# Fitting an antibody to a protein adenylyltransferase

A protein surface that mixes oily and charged side chains poses an awkward problem. Covering the oily groups is favorable, but covering a charge strips away its water, and the binder has to offer something in return. Here an antibody Fv faces such a surface on a protein adenylyltransferase. All structures and effects on binding come from computation, with no experiment behind them.

The target sequence: MENLTKEIILEEIEKNKQTLKKLGVKTLTLFGSFARDEQKKSSDIDFLVEFEEGRGLFDDYMGALHFLEELFNKKIDLVKPHLVKNALKPYILEGVKYDTKI

The starting antibody: VH: EVQLVQSGAEVKKPGSSVKVSCKASGGTFSSSAFSWVRQAPGQGLEWMGGISPKLGTINYAQKFQGRVTITADESTSTAYMELSSLRSEDTAVYYCARHPGPFGIEIESWGQGTLVTVSS VL: NFMLTQPHSVSESPGKTVTISCTRSSGDIDIYFVYWYQQRPGSAPTTVIYRDDERPSGVPDRFSGSIDSSSNSASLTISGLKTEDEADYYCQSADPSYDGLVFGGGTKLTVL

This is the structural model for those sequences.
Amino acid sequence: MENLTKEIILEEIEKNKQTLKKLGVKTLTLFGSFARDEQKKSSDIDFLVEFEEGRGLFDDYMGALHFLEELFNKKIDLVKPHLVKNALKPYILEGVKYDTKI
Amino acid sequence: EVQLVQSGAEVKKPGSSVKVSCKASGGTFSSSAFSWVRQAPGQGLEWMGGISPKLGTINYAQKFQGRVTITADESTSTAYMELSSLRSEDTAVYYCARHPGPFGIEIESWGQGTLVTVSS
Amino acid sequence: NFMLTQPHSVSESPGKTVTISCTRSSGDIDIYFVYWYQQRPGSAPTTVIYRDDERPSGVPDRFSGSIDSSSNSASLTISGLKTEDEADYYCQSADPSYDGLVFGGGTKLTVL
Repeated sequence: MENLTKEIILEEIEKNKQTLKKLGVKTLTLFGSFARDEQKKSSDIDFLVEFEEGRGLFDDYMGALHFLEELFNKKIDLVKPHLVKNALKPYILEGVKYDTKI
Repeated sequence: EVQLVQSGAEVKKPGSSVKVSCKASGGTFSSSAFSWVRQAPGQGLEWMGGISPKLGTINYAQKFQGRVTITADESTSTAYMELSSLRSEDTAVYYCARHPGPFGIEIESWGQGTLVTVSS
Repeated sequence: NFMLTQPHSVSESPGKTVTISCTRSSGDIDIYFVYWYQQRPGSAPTTVIYRDDERPSGVPDRFSGSIDSSSNSASLTISGLKTEDEADYYCQSADPSYDGLVFGGGTKLTVL
């Protein structure tokens, strides 16, 4: 078992950039409890995802989701920014987050 | 106010294709997205796919991938859905739906529906 | 893919209150807006709740929407139930895998 932290998550993303790039990922942003160091053992990992133009539909989205779930052995909430309801955008975008350009 | 007027009911044979039209009036066609949603008799609403002319994107639900083609003609403010290789289970009312922005999330108006019956 | 699960049917008497649930199977319901549609027999759907809890113009204030984060669900509540409220009701939210829509299975409301 690993004590998953934001530092470990960010390191694993760096190690796996090539796979994420093949899945069409342009940017992956950690937010939520892991970004704030408030995670519990039951916590989901929350990511904002941006895909390259013309990418990010079913095969790419599900591929990225399944890859991240397998990588971290945790439930992943993989969120596209344009789907986030307006009331939450300031909370997510202005809160603690860590961008990784792929 | 945006109105969506769909083409009339159709009766088709198995193996053929149907193309349903959805003419939009009011509002700006090119800045909107359009979805197609069907409803088989006695069943619920099922999203088939959508088109965003502004974003240049077309997306399909996986169930319909390879059989459905969605297009738009900005000069006539008309969206189209063509479903090929028809089967009896494709008998349904087909609705178009208009989204207020370029993303296919919120529905602002529905067409009246087009009944497509597939029978021998 | 995720699902939006609704009860198949609900019933209640005129003047009473009914609540229709809509549970999201994966992804956080708090992130994605929920929309509610009413469909009378032979008619196209019409929107009764936008964006979790907003009513379009012309929808009576006895229709309300709410979100329960702990159960990952949304609810449509109709108070002061009238016979004209008898219809099918669908919830809908976003499907990030398609930038598209997922509808709940629908709930038949019977007003006795």

HC and LC mark the antibody's heavy and light chains, numbered sequentially along each. Every mutant is compared with the parent sequence, meaning the best design so far.

## Acidic residues in CDR-L3 and CDR-L2

What happens on changing LC aspartate 99 to glutamine? The mutant scores below the parent sequence. This CDR-L3 mutation removes a negative charge, but neither antibody has a reliably modelled position on the target, so contacts cannot explain the result.

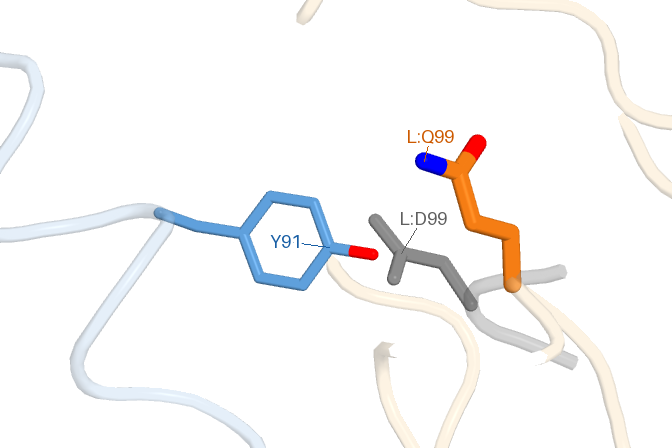
LC aspartate 99 (gray) to glutamine (orange), with target Tyr91 (blue) and the old antibody overlaid on the new pose. Here and below, any dashes link polar atoms that lie close in one sampled model; some don't hold up in repeat predictions, and the text doesn't count them.

What about reversing the charge, from LC aspartate 99 to arginine? This also comes out behind in the prediction. Both results hint that the acid is useful, although the placement remains uncertain. LC Asp99 stays.

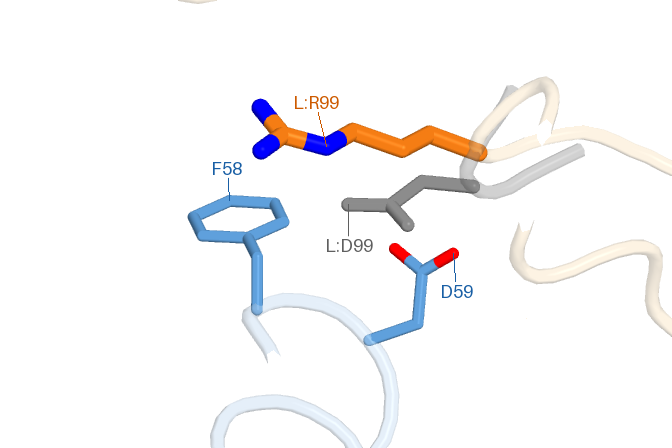
LC aspartate 99 to arginine, with target Phe58 and Asp59 and the old antibody overlaid on the new pose.

How does LC aspartate 52 to asparagine fare in CDR-L2? It is inferior by the score and is dropped. The amide keeps the shape without the charge, but again there is no trustworthy complex to interpret.

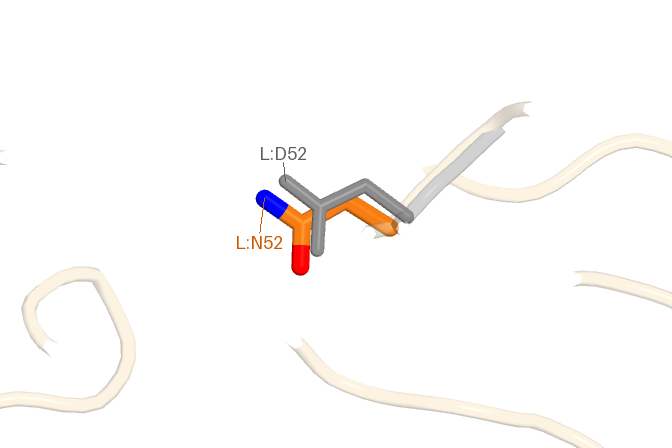
LC aspartate 52 to asparagine, with the old antibody overlaid on the new pose and no target residue near enough to draw.

## CDR-L1 and CDR-L3 along a target helix

What does LC serine 26 to arginine do? It scores far above the starting antibody and becomes the parent sequence. The complex is now modelled with confidence, and this CDR-L1 arginine lies against target Leu65. Its long hydrocarbon stem plausibly reaches a hydrophobic surface that serine is too short to cover.

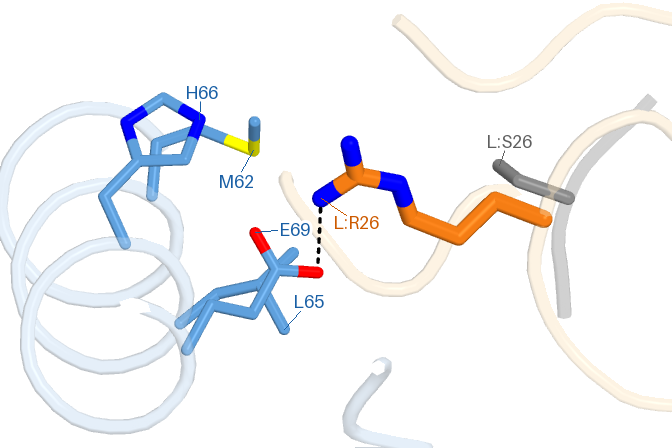
LC serine 26 to arginine, with target Met62, Leu65, His66 and Glu69.

Does changing LC tyrosine 98 to valine matter? The mutation is predicted to be tolerated, scoring about level, and is not kept. Both side chains rest against target Phe58, suggesting that this contact does not require an aromatic ring.

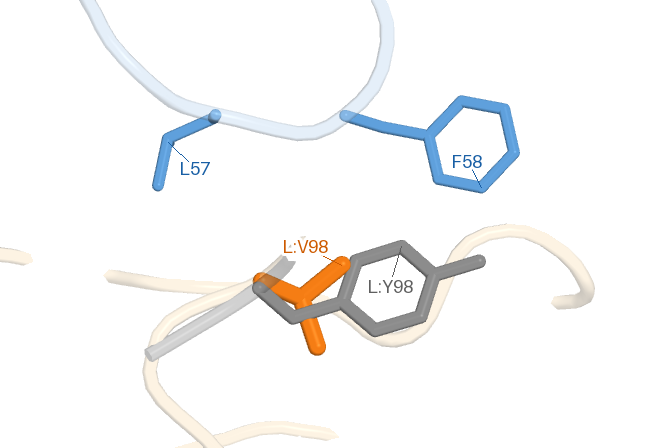
LC tyrosine 98 to valine, with target Leu57 and Phe58.

## Around target Lys85

What follows from LC phenylalanine 33 to arginine, in CDR-L1? The mutant comes out far behind in the prediction. Both residues pack against target Lys85, but arginine brings a positive charge next to another. Repulsion is the likely cost.

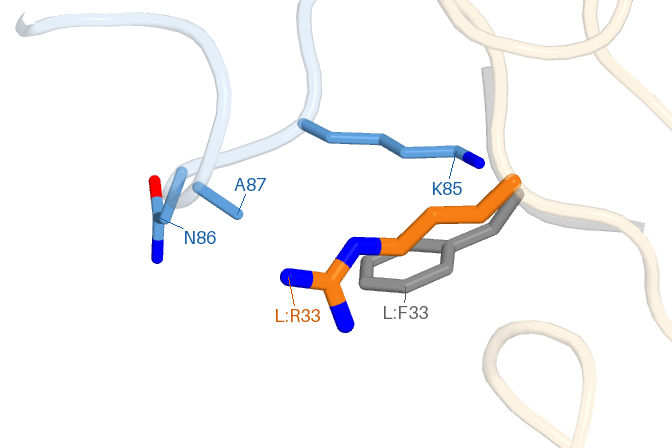
LC phenylalanine 33 to arginine, with target Lys85, Asn86 and Ala87.

And LC phenylalanine 33 to leucine? It scores about the same as the parent sequence, which is retained. Leucine preserves the contact with target Lys85, so losing the ring probably does not account for arginine's penalty.

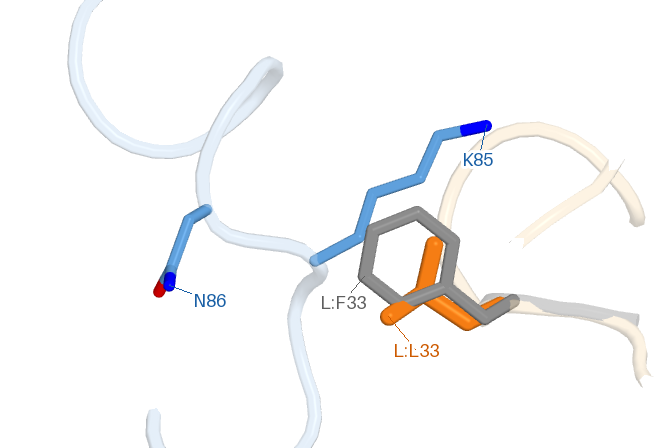
LC phenylalanine 33 to leucine, with target Lys85 and Asn86.

How does LC aspartate 52 to asparagine behave now that LC Arg26 is present? It is predicted to be severely damaging. Aspartate forms a salt bridge with target Lys85, whereas asparagine only grazes it. Since the two are nearly the same size, charge appears to be what matters.

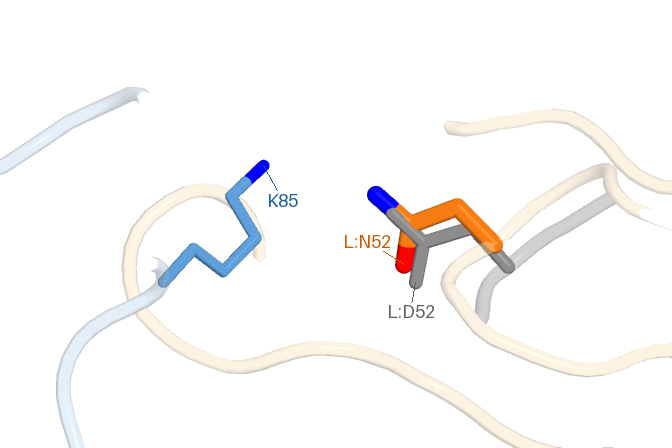
LC aspartate 52 to asparagine, with target Lys85.

## Beside the target's strand

What is the effect of LC proline 96 to tyrosine? The mutant scores far below the parent sequence. Proline sits against target Tyr61 while its backbone hydrogen-bonds to target Lys80, and with tyrosine the antibody can no longer be placed reliably. Proline's rigid ring may hold CDR-L3 in shape, or tyrosine may simply be too large.

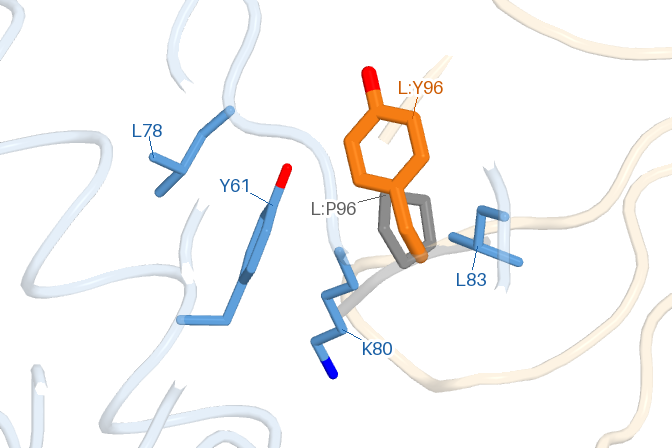
LC proline 96 to tyrosine, with target Tyr61, Leu78, Lys80 and Leu83.

Where does LC aspartate 28 to asparagine rank? It is superior by the score and is carried forward. The aspartate lies near like charges on target Asp44, Asp46 and Asp77. Asparagine is neutral and makes a backbone hydrogen bond with target Asp77.

Relief of repulsion is a reasonable inference. However, the approaches to target Asp44 and Asp46 also vanish in the LC Val98 and LC Leu33 mutants without a gain, so the change at target Asp77 may matter more.

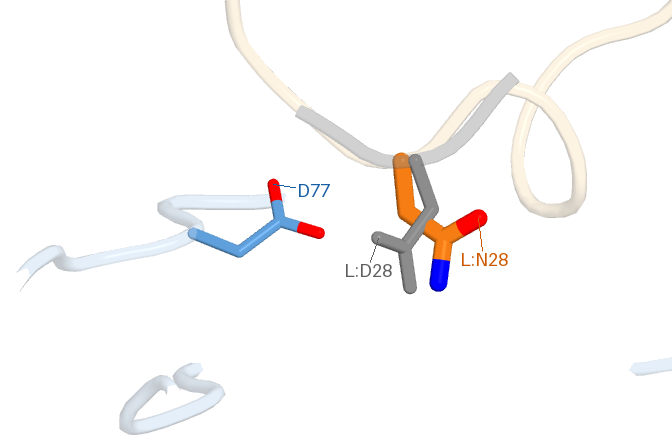
LC aspartate 28 to asparagine, with target Asp77.

## The loops surrounding target Leu83 and Lys85

What comes of LC aspartate 52 to alanine? It is far inferior by the score. The salt bridge to target Lys85 disappears, and alanine finds no lasting contact. LC Ala94 gains packing against target Leu83, apparently too little to compensate.

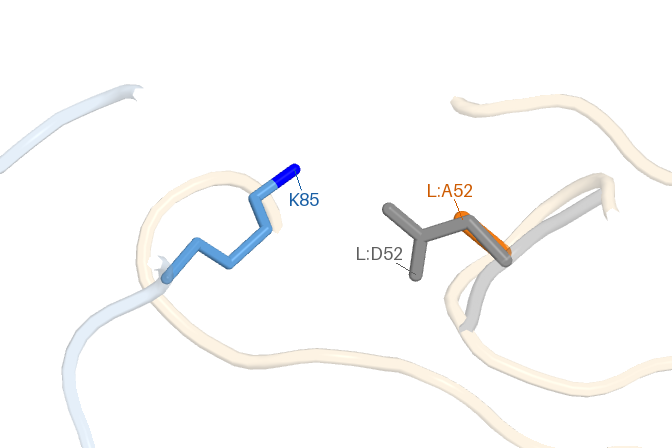
LC aspartate 52 to alanine, with target Lys85.

What if HC isoleucine 105 to valine accompanies LC aspartate 52 to alanine? The pair comes out far behind in the prediction. In the parent sequence, this CDR-H3 isoleucine covers target Leu83 and the aspartate pairs with target Lys85, while the mutant has no dependable placement. The alanine mutation is already very costly alone, so valine's share is unknown.

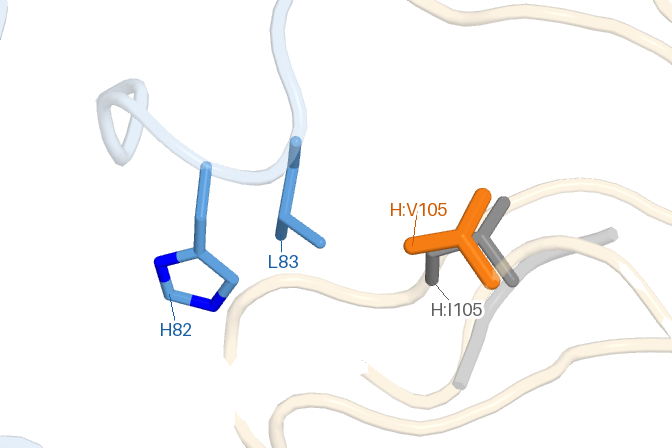
HC isoleucine 105 to valine, with target His82 and Leu83.

How do LC aspartate 30 to glycine and LC tyrosine 98 to serine fare together? They are predicted to be advantageous, and both enter the parent sequence. Glycine keeps the backbone hydrogen bond to target Lys85. Serine gives up tyrosine's contact with target Phe58 and only brushes target Leu57, while LC Asp99 stops packing against target Lys80. These contacts do not explain the gain, and neither mutation can be credited alone.

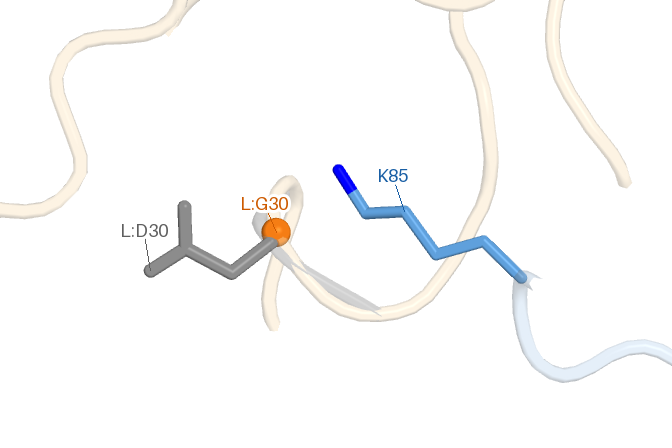
LC aspartate 30 to glycine, with target Lys85.

What does the prediction make of LC aspartate 52 to tyrosine? The mutant scores far below the parent sequence. A bulky neutral ring replaces the salt-bridge partner of target Lys85, and the modelled complex becomes uncertain. Asparagine, alanine and tyrosine differ widely in size, which points to the missing charge as their shared problem.

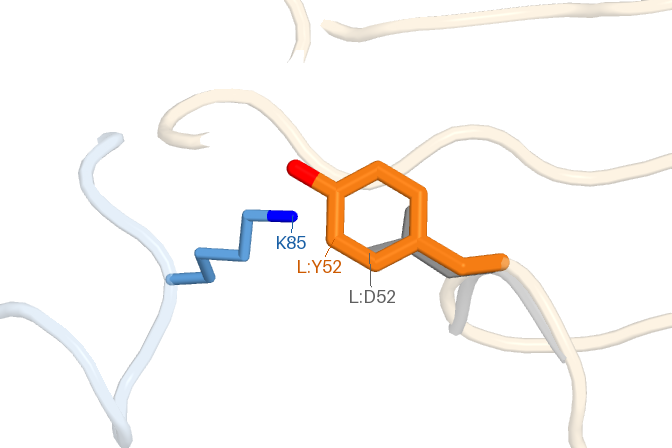
LC aspartate 52 to tyrosine, with target Lys85 and the mutant overlaid on the earlier design's pose.

How does LC phenylalanine 33 to glutamate compare? It comes out ahead in the prediction and is kept. Glutamate still packs against target Lys85. Elsewhere, LC Ala94 gains contact with target Leu83, and LC Asp99 regains its packing against target Lys80.

Attraction to the lysine would fit the whole series at this position: positive arginine far behind, neutral leucine level and negative glutamate ahead. Glutamate shows no salt bridge in the model, though, and the added packing may contribute.

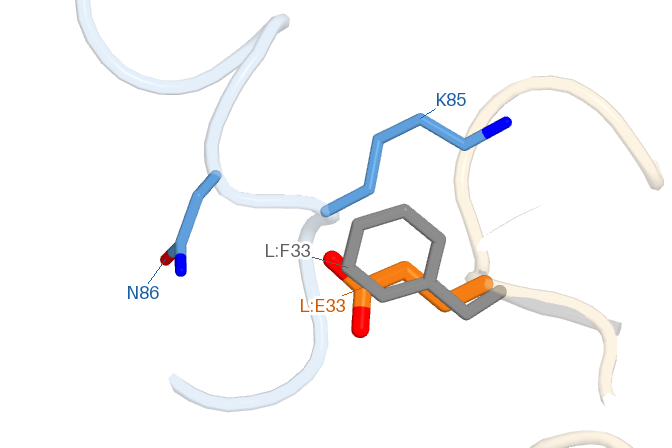
LC phenylalanine 33 to glutamate, with target Lys85 and Asn86.

## The whole interface

This last mutant is the best design overall, scoring far above the start with a confidently predicted interface. It carries LC Arg26, Asn28, Gly30, Glu33 and Ser98, with the HC unchanged.

Its sequence: VH: EVQLVQSGAEVKKPGSSVKVSCKASGGTFSSSAFSWVRQAPGQGLEWMGGISPKLGTINYAQKFQGRVTITADESTSTAYMELSSLRSEDTAVYYCARHPGPFGIEIESWGQGTLVTVSS VL: NFMLTQPHSVSESPGKTVTISCTRSRGNIGIYEVYWYQQRPGSAPTTVIYRDDERPSGVPDRFSGSIDSSSNSASLTISGLKTEDEADYYCQSADPSSDGLVFGGGTKLTVL

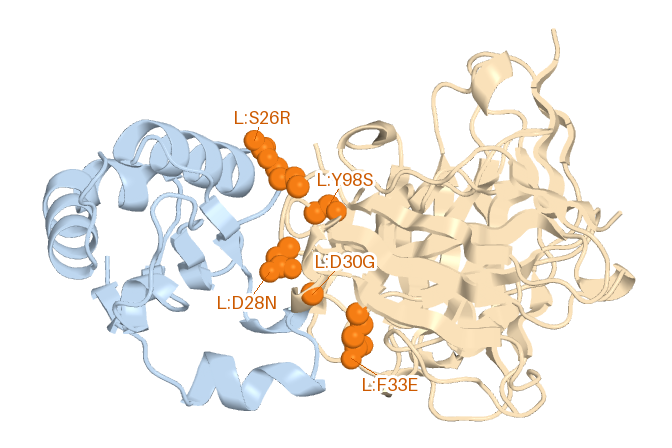
The final complex, with the target pale blue, the antibody pale orange and side chains that differ from the start as orange spheres.

The predictions favor a binder that matches the target's charges locally. Target Lys85 calls for aspartate at LC 52 and is well served by glutamate at LC 33. Near target Asp77, neutral asparagine is preferred to aspartate at LC 28. A long, positive arginine suits LC 26, which in the final model both covers target Leu65 and forms a salt bridge with target Glu69. Aspartate suits LC 99, where it pairs with target Lys80 and hydrogen-bonds to target His82.

Nonpolar packing fills out the modelled interface. Proline is favored over tyrosine at LC 96, against target Tyr61. LC Ile31 meets target Val79 and Val84, HC Phe103 meets target His82, and HC Ile105, LC Tyr32 and LC Ala94 gather around target Leu83. Backbone hydrogen bonds join LC Ile31 to target Lys85 and LC Ser97 to target Phe58. Apart from the proline, none of these is varied alone, so their preferences are less certain. Small residues are acceptable at LC 30 and LC 98, at least together.

The predictions argue against a positive charge at LC 33, a bulky replacement for LC Pro96 and, most consistently, the loss of the acid at LC 52.